# Shaping a minibinder for the helical face of a cold shock domain protein

The binder covered a mostly helical surface near the C-terminus of a cold shock domain-containing protein from Actinomycetes. Aromatic and aliphatic side chains filled the middle of this surface, with charged groups around the rim. The binder was a 63-residue miniprotein with two helices. Nothing here was made or measured in a lab: the structures and the effects on binding were all computed.

Target sequence: MAVTGRVVRFDDTRGYGFVAPDSGGEDVFLHANDLAVDKHLIAPGVLVEFEIGRGDKGLKAMSVRLAEPAHAAKVKVEEKRPDLLTRDEFLRETTEALIAAAPSVTGEQIVAIRNRFAVVARSHGWIDN

Starting binder: MTEEERRRERALRRLLRLSKLFQLVREEMERDPDVDPETKEIFRAVDRYQREKAERFLRRLAA

This is the structural model for those sequences.
Amino acid sequence: MAVTGRVVRFDDTRGYGFVAPDSGGEDVFLHANDLAVDKHLIAPGVLVEFEIGRGDKGLKAMSVRLAEPAHAAKVKVEEKRPDLLTRDEFLRETTEALIAAAPSVTGEQIVAIRNRFAVVARSHGWIDN
Amino acid sequence: MTEEERRRERALRRLLRLSKLFQLVREEMERDPDVDPETKEIFRAVDRYQREKAERFLRRLAA
């Protein structure tokens, strides 16, 4: 009944996307209303489990949830938080993104912007302290 | 699952988390009327950069 697949794309603003079934075949339509999880957890490459239903425009994904192998159930028991970023990875990735995407920023601006990212990340529990 | 596959999956999850973080911060800056347009553009640029990086990684995995 349930099948697994990976999200090909998902437009968070428009609330729709597509899932590529592991079994192959055409991408299956995904609407935010058919998600059983927070839509902000859905991104390209995320493995999901869903039911295939029939809509007017073809197949659609229903009851879409994150695929949870037996190992993931063990992780849920130990921790209910999202995956954490390491401190080193956080600093490296934010600095690299600033240098690459906004090369006119000063070193002082880089520090200030990284601090802003850190505040947001910590408020969500995303950085491993 | 092999150790290499586990390593790639962890990297992917962290990359997606970073992409989401950049998105949220950009949205916060967009909503703040006290943030000047140049600063908003910096956050737009880094959000785009990180999102494209995550998408390139995913395309390699899907190929």

Each mutant carried several substitutions in the binder and was compared with the baseline, the best design up to that point.

## The central patch and the Asp83 loop

Set against the starting baseline, L16T, F22L, Q50F and L58I were predicted to underperform it by far. The mutant had no reliable placement on the target. Binder Phe22 had rested on target Thr94, Ala97 and Phe117, and leucine may have filled that space poorly. Binder Leu58 had touched target Pro44, while the other two positions made only glancing contact.

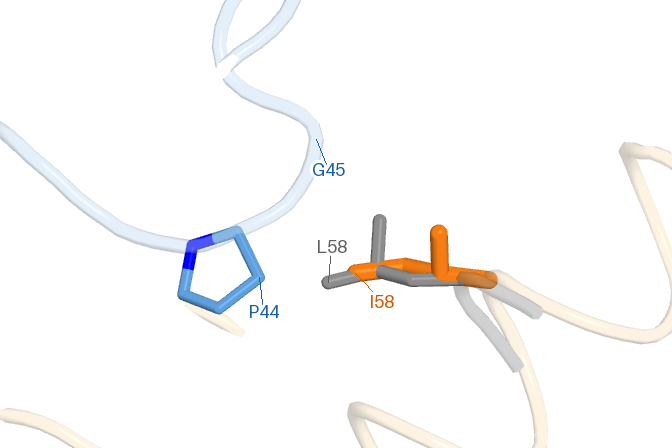
L58I overlaid on the earlier pose near target Pro44 and Gly45, with the old side chain gray, the new one orange and target residues blue. Only one of the repeated predictions is pictured each time, with dashes for its possible hydrogen bonds; the description keeps to bonds found in a majority of the models.

When it came to R17K, L18M and L21V, predicted binding stayed about where it was. Binder Val21 kept leucine's hydrophobic partners: target Phe90, Phe117, Val120, Ala121 and Trp126. Binder Met18 additionally reached target Phe90, and binder Lys17 traded a backbone hydrogen bond to target Asp83 for a salt bridge. Similar chemistry seemed to do a similar job, though the baseline stayed.

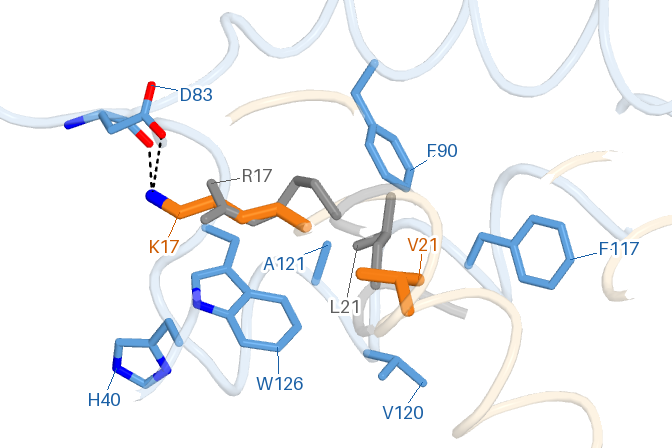
L21V and R17K with target Asp83, Phe90, Phe117, Val120 and Trp126.

R13M, L18H and A45F probably impaired binding severely, and no dependable complex emerged. Methionine could not replace binder Arg13's salt bridge to target Asp83. Histidine brought polarity to where binder Leu18 had met target Leu85, and phenylalanine added bulk where binder Ala45 had met target Ala101. Any of these could have contributed.

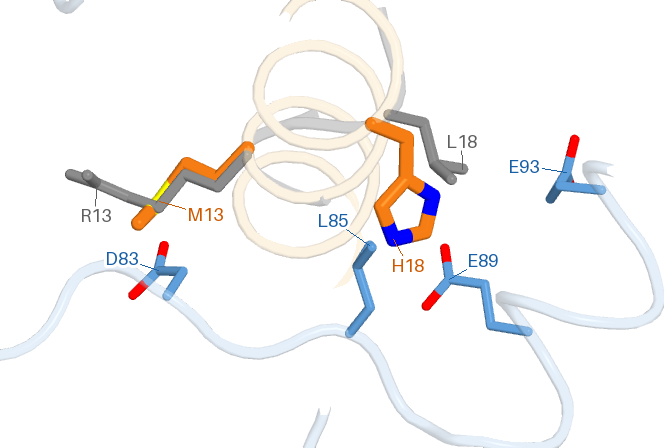
R13M and L18H overlaid on the earlier pose beside target Asp83, Leu85, Glu89 and Glu93.

According to the structural model, R17K with F43V left binding essentially unaffected. Binder Lys17 again paired with target Asp83. Binder Phe43 had lain against target Ile113 and Phe117, whereas valine only grazed Ile113. The pose shifted, however, and binder Thr39 and Ile42 settled onto that isoleucine, perhaps compensating.

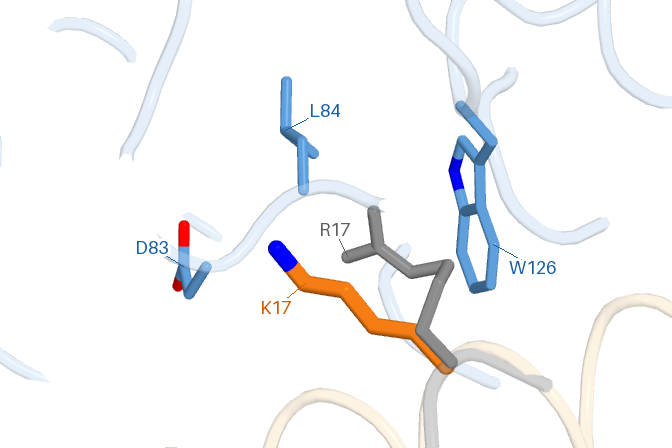
R17K near target Asp83, Leu84 and Trp126, with the old binder overlaid on the new pose.

It seemed from the prediction that the L16N, L18Y and L24I mutant bound more strongly than the baseline. Binder Tyr18 kept leucine's contacts with target Leu85 and Glu93, reached Phe90 and hydrogen-bonded to the Glu89 backbone. A ring with a polar tip plausibly suited this boundary between greasy and acidic surface. Binder Asn16 also settled against target Ala43, and binder Ile24 stayed on target His124 and Trp126. All three substitutions were carried forward.

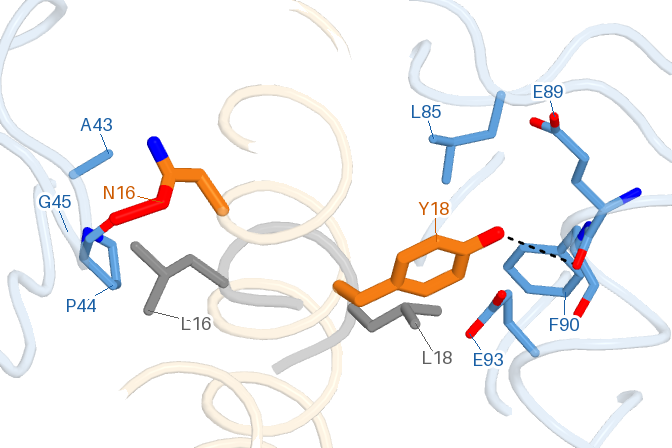
L18Y and L16N with target Ala43, Leu85, Glu89, Phe90 and Glu93.

The R17A, Y18L, K20R and D47E mutant probably bound less strongly in the model. Binder Ala17 lost the hold on target Asp83 and Leu85, and returning to leucine at 18 gave up the tyrosine's added contacts. Binder position 20 switched its salt bridge from target Asp12 to Asp27, while position 47 stayed out of steady contact. The losses at 17 and 18 offered the likeliest explanation.

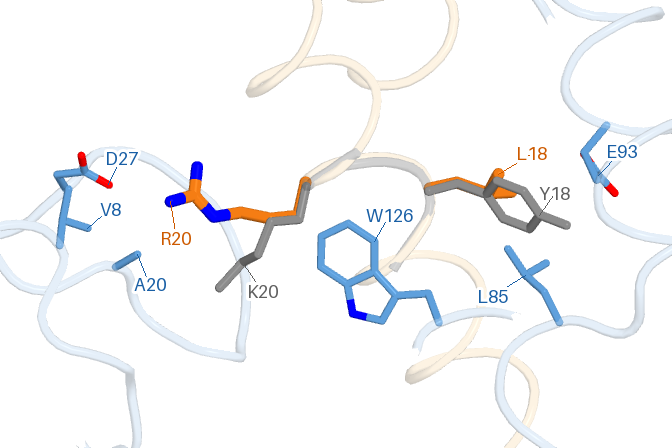
K20R and Y18L near target Asp27, Leu85, Glu93 and Trp126, with the old binder overlaid on the new pose.

## Along the target's helices and out to the rim

Measured against the baseline by prediction alone, E28F with Y49Q fell far short, with no trustworthy pose. Phenylalanine removed the charge that had paired binder Glu28 with target Arg116. Glutamine removed the ring that binder Tyr49 had spread over target Ala97, Ala100 and Ala101, a low patch of methyl groups that presumably welcomed a broad side chain.

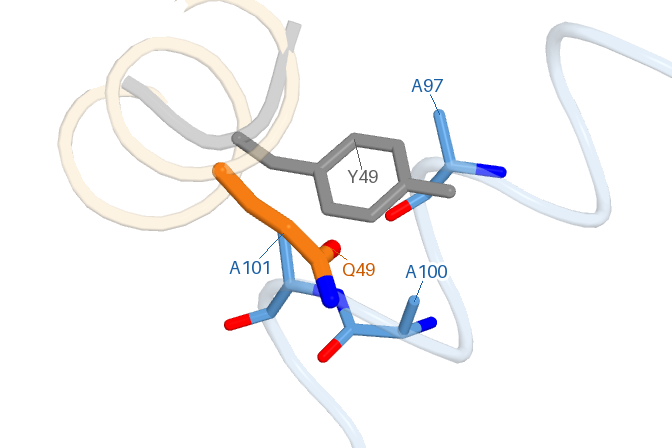
Y49Q overlaid on the earlier pose by target Ala97, Ala100 and Ala101.

As for R6F, N16L, F22M and V25N, predicted binding got much worse, and the complex could not be placed with confidence. Binder position 6 had made no steady contact, and 16 had met target Ala43. More suspect were losing the binder's Phe22 ring and putting an amide where binder Val25 had touched target Phe117 and Val120, which offered no side-chain hydrogen bonds.

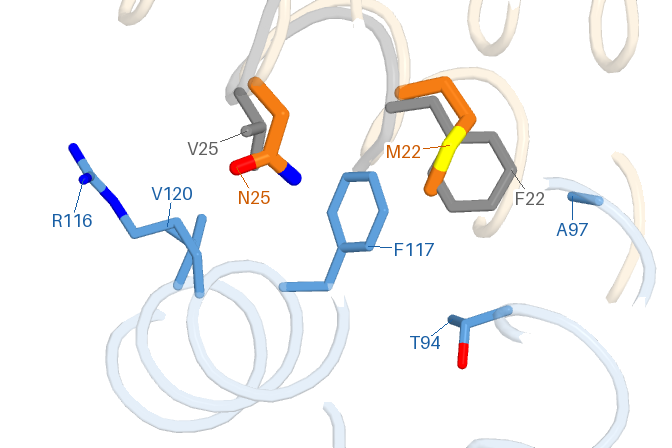
F22M and V25N overlaid on the earlier pose with target Thr94, Ala97, Phe117 and Val120.

E9T, N16I, R17S and A45D probably weakened modelled binding greatly. Binder Ser17 only brushed the target loop that arginine had gripped, and binder Asp45 put a charge against nonpolar target Ala101. Binder Ile16 moved to target Pro44, and position 9 lost a faint contact. In the shifted pose, binder Glu28 also lost its salt bridge to target Arg116.

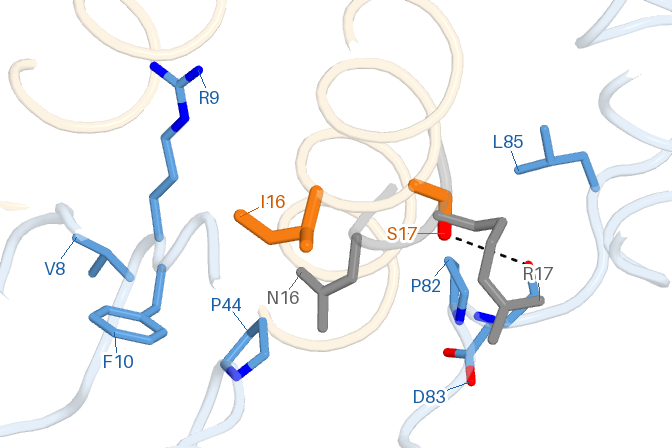
R17S and N16I with target Pro44, Pro82, Asp83 and Leu85.

In the structural model, R14Y with E27Y decreased binding sharply and left the pose uncertain. Binder Arg14 had formed a salt bridge with target Glu89, which tyrosine could not do. Yet replacing binder Glu27 removed a like charge near target Asp11, which might have helped. The old contacts did not fully explain so large a drop.

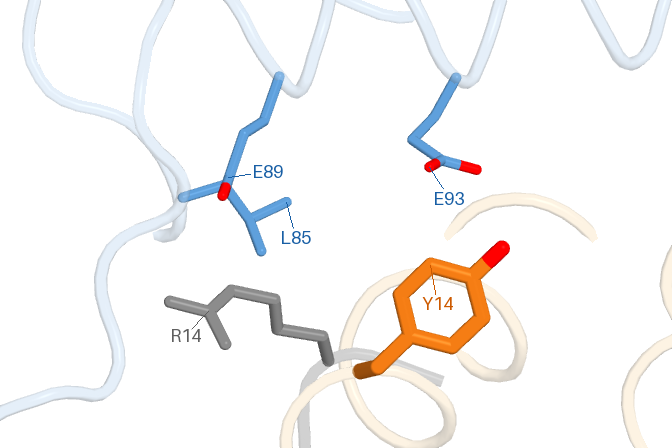
R14Y overlaid on the earlier pose near target Leu85, Glu89 and Glu93.

The I24M and D47Q mutant appeared, by prediction, to bind less strongly than the baseline. Binder Met24 kept target His124 but exchanged Trp126 for Val120, while binder Gln47 just grazed target Asp38. The pose moved and binder Tyr18 came off target Phe90. New peripheral contacts with target Leu66 and Ala67 apparently did not make up for this.

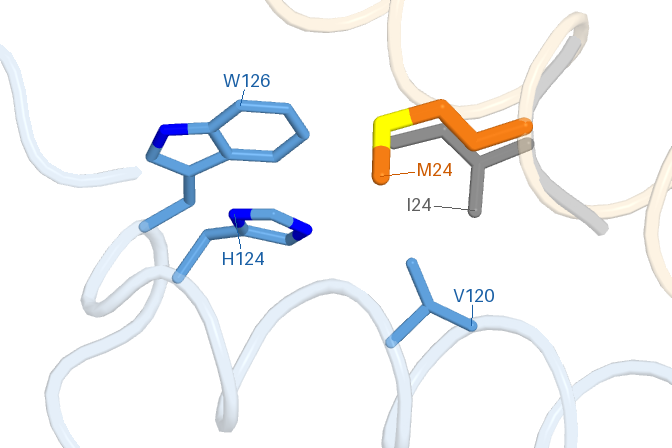
I24M with target Val120, His124 and Trp126.

The A11R, R17K, K20R and M29Y mutant probably bound more strongly, going by the model. Binder Lys17 now combined a salt bridge and a backbone hydrogen bond to target Asp83 while still lying on Leu85 and Trp126. Binder Arg20 kept lysine's partners, binder Tyr29 replaced methionine against target Arg116, and binder Arg11 made no steady contact. R17K had appeared in two neutral mutants, so it could not take sole credit. All four entered the baseline.

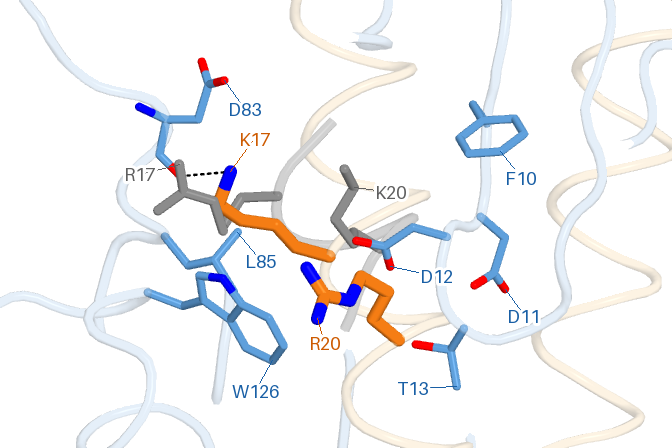
K20R and R17K with target Asp12, Asp83, Leu85 and Trp126.

## Around Phe117 and Trp126

V25I with K53N was predicted to underperform the new baseline by a wide margin. Binder Ile25 touched target Phe117 and Val120 just as valine had, but binder Asn53 lost lysine's salt bridge to target Glu93. The pose also shifted. The missing charge pair, the extra bulk or both could have been responsible.

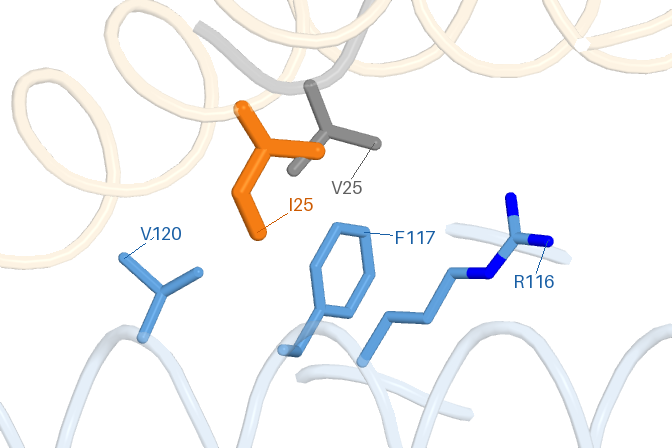
V25I with target Arg116, Phe117 and Val120.

With F22I and V25L, computed binding got far worse. Binder Ile22 kept target Phe117 but no longer reached Thr94 or Ala97. Binder Leu25 extended to target Trp126, while binder Arg20 lost that tryptophan and binder Lys17 left target Leu85. Even new hydrogen bonds from binder Tyr18 to target Thr94 did not rescue the rearranged interface.

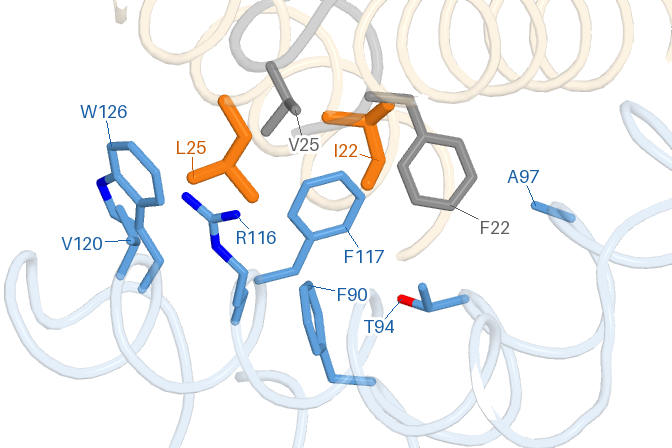
V25L and F22I with target Thr94, Ala97, Phe117, Val120 and Trp126.

S19Q with L21W probably did heavy damage to binding, and the prediction gave no convincing pose. Binder Ser19 had lacked a steady partner, but Leu21 had been enclosed by the target's hydrophobic center. Since valine had been tolerated there, tryptophan was plausibly too large.

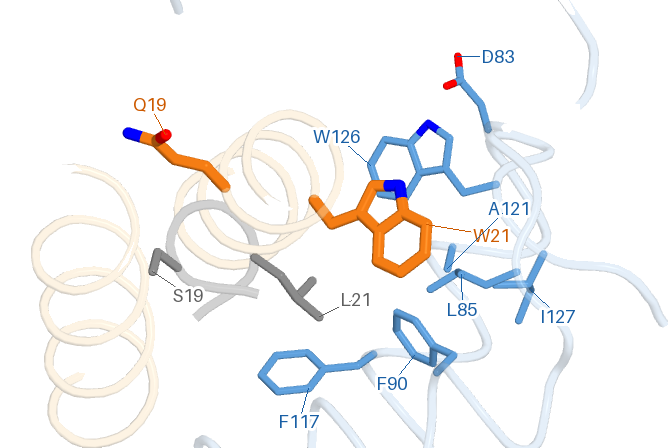
L21W and S19Q with target Leu85, Phe90, Phe117, Ala121 and Trp126.

According to the model, L21E with E28K greatly decreased binding, again without a reliable pose. Binder Glu21 would have buried a charge among target Phe90, Phe117 and Val120. Binder Lys28 would have faced target Arg116 with a like charge, replacing an attraction with a repulsion.

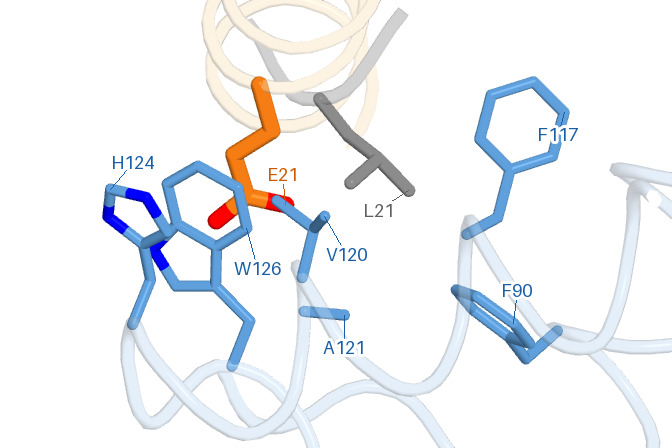
L21E overlaid on the earlier pose among target Phe90, Phe117, Val120, Ala121 and Trp126.

## The edges of the interface

The R10M, Y49T and L58M mutant seemed to bind far less strongly than the baseline in the prediction. Binder Thr49 retained only Ala101 of the target's alanine patch. In a shifted pose, binder Met10 gained target Lys57 and Asp83, and binder Met58, formerly almost out of reach, met target Arg9 and Tyr16. These outlying contacts apparently could not replace the tyrosine's coverage.

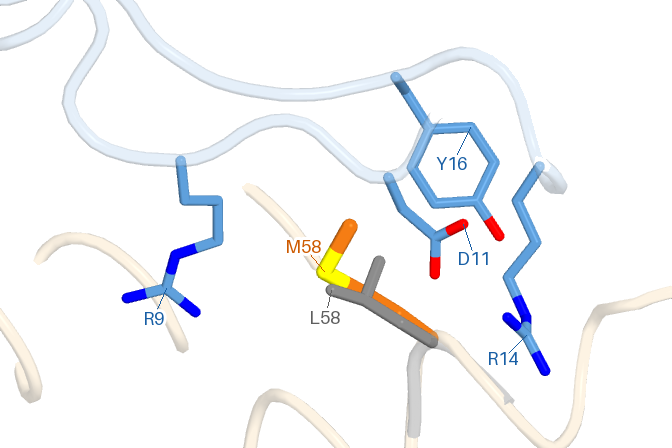
L58M near target Arg9 and Tyr16, with the old binder overlaid on the new pose.

The R10I and F43V mutant was predicted to bind more strongly. Where binder Arg10 had lacked a steady partner, isoleucine rested on target Pro82 and Asp83, and binder Arg14 gained a hydrogen bond to the Pro82 backbone. Binder Val43 kept target Ile113 but gave up Phe117, and binder Arg13 lost its salt bridge. F43V had been in a neutral mutant earlier, hinting that the new loop contacts mattered, though neither substitution was tested alone. Both were kept.

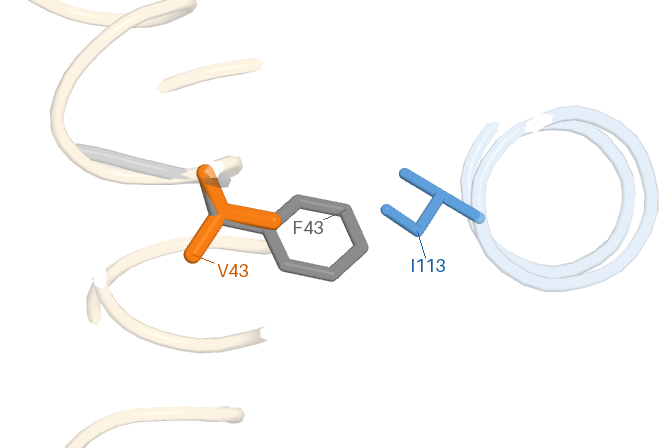
F43V beside target Ile113, with the old binder overlaid on the new pose.

Against this baseline, R14E with Q23W was predicted to be roughly a match. Binder Glu14 kept target Leu85 but lost the hydrogen bond to Pro82 and sat near the like charge of Glu89. Binder Ile10 left the loop, and position 23 still had no steady contact. The contacts did not explain why these losses cost so little, and the baseline stayed.

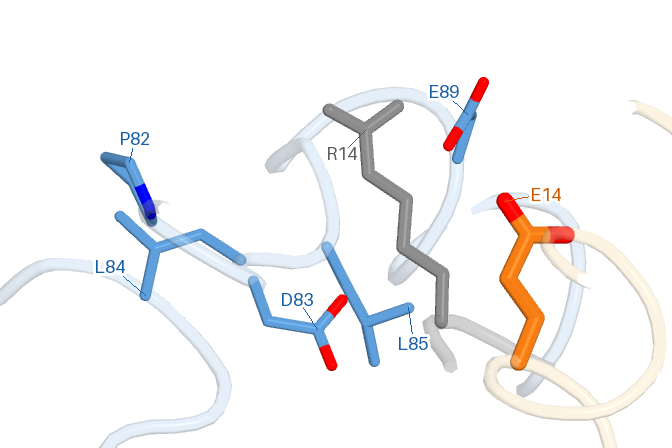
R14E with target Pro82, Asp83, Leu85 and Glu89.

## The whole interface

The best design carried R10I, A11R, L16N, R17K, L18Y, K20R, L24I, M29Y and F43V. It was predicted to bind far better than the start, with a confidently modelled interface.

Final binder: MTEEERRREIRLRRLNKYSRLFQIVREEYERDPDVDPETKEIVRAVDRYQREKAERFLRRLAA

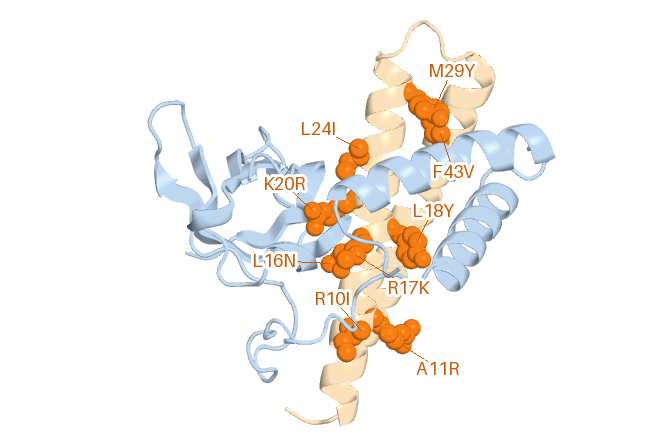
The final complex, with the target pale blue, the binder pale orange and side chains that differ from the start as orange spheres.

Because substitutions came in groups, the lessons for single positions remained inferences. At the center, the predictions favored a modest aliphatic side chain at binder 21, phenylalanine at 22 and valine at 25, all against target Phe117 and its neighbors. They also favored tyrosines at binder 18, beside target Phe90, and at 49, over the target's alanines, with alanine at binder 45.

Around the rim, they favored a long positive side chain at binder 17 for target Asp83, glutamate at 28 for target Arg116, and lysine at 53 for target Glu93. Isoleucine at binder 10 appeared to suit the target's Pro82 loop. The changes to avoid, as far as the predictions went, were bulk or charge at binder 21 and 45, any of the tested replacements at 22, 25 and 49, short side chains at 17, and loss of the charge pairs at 28 and 53.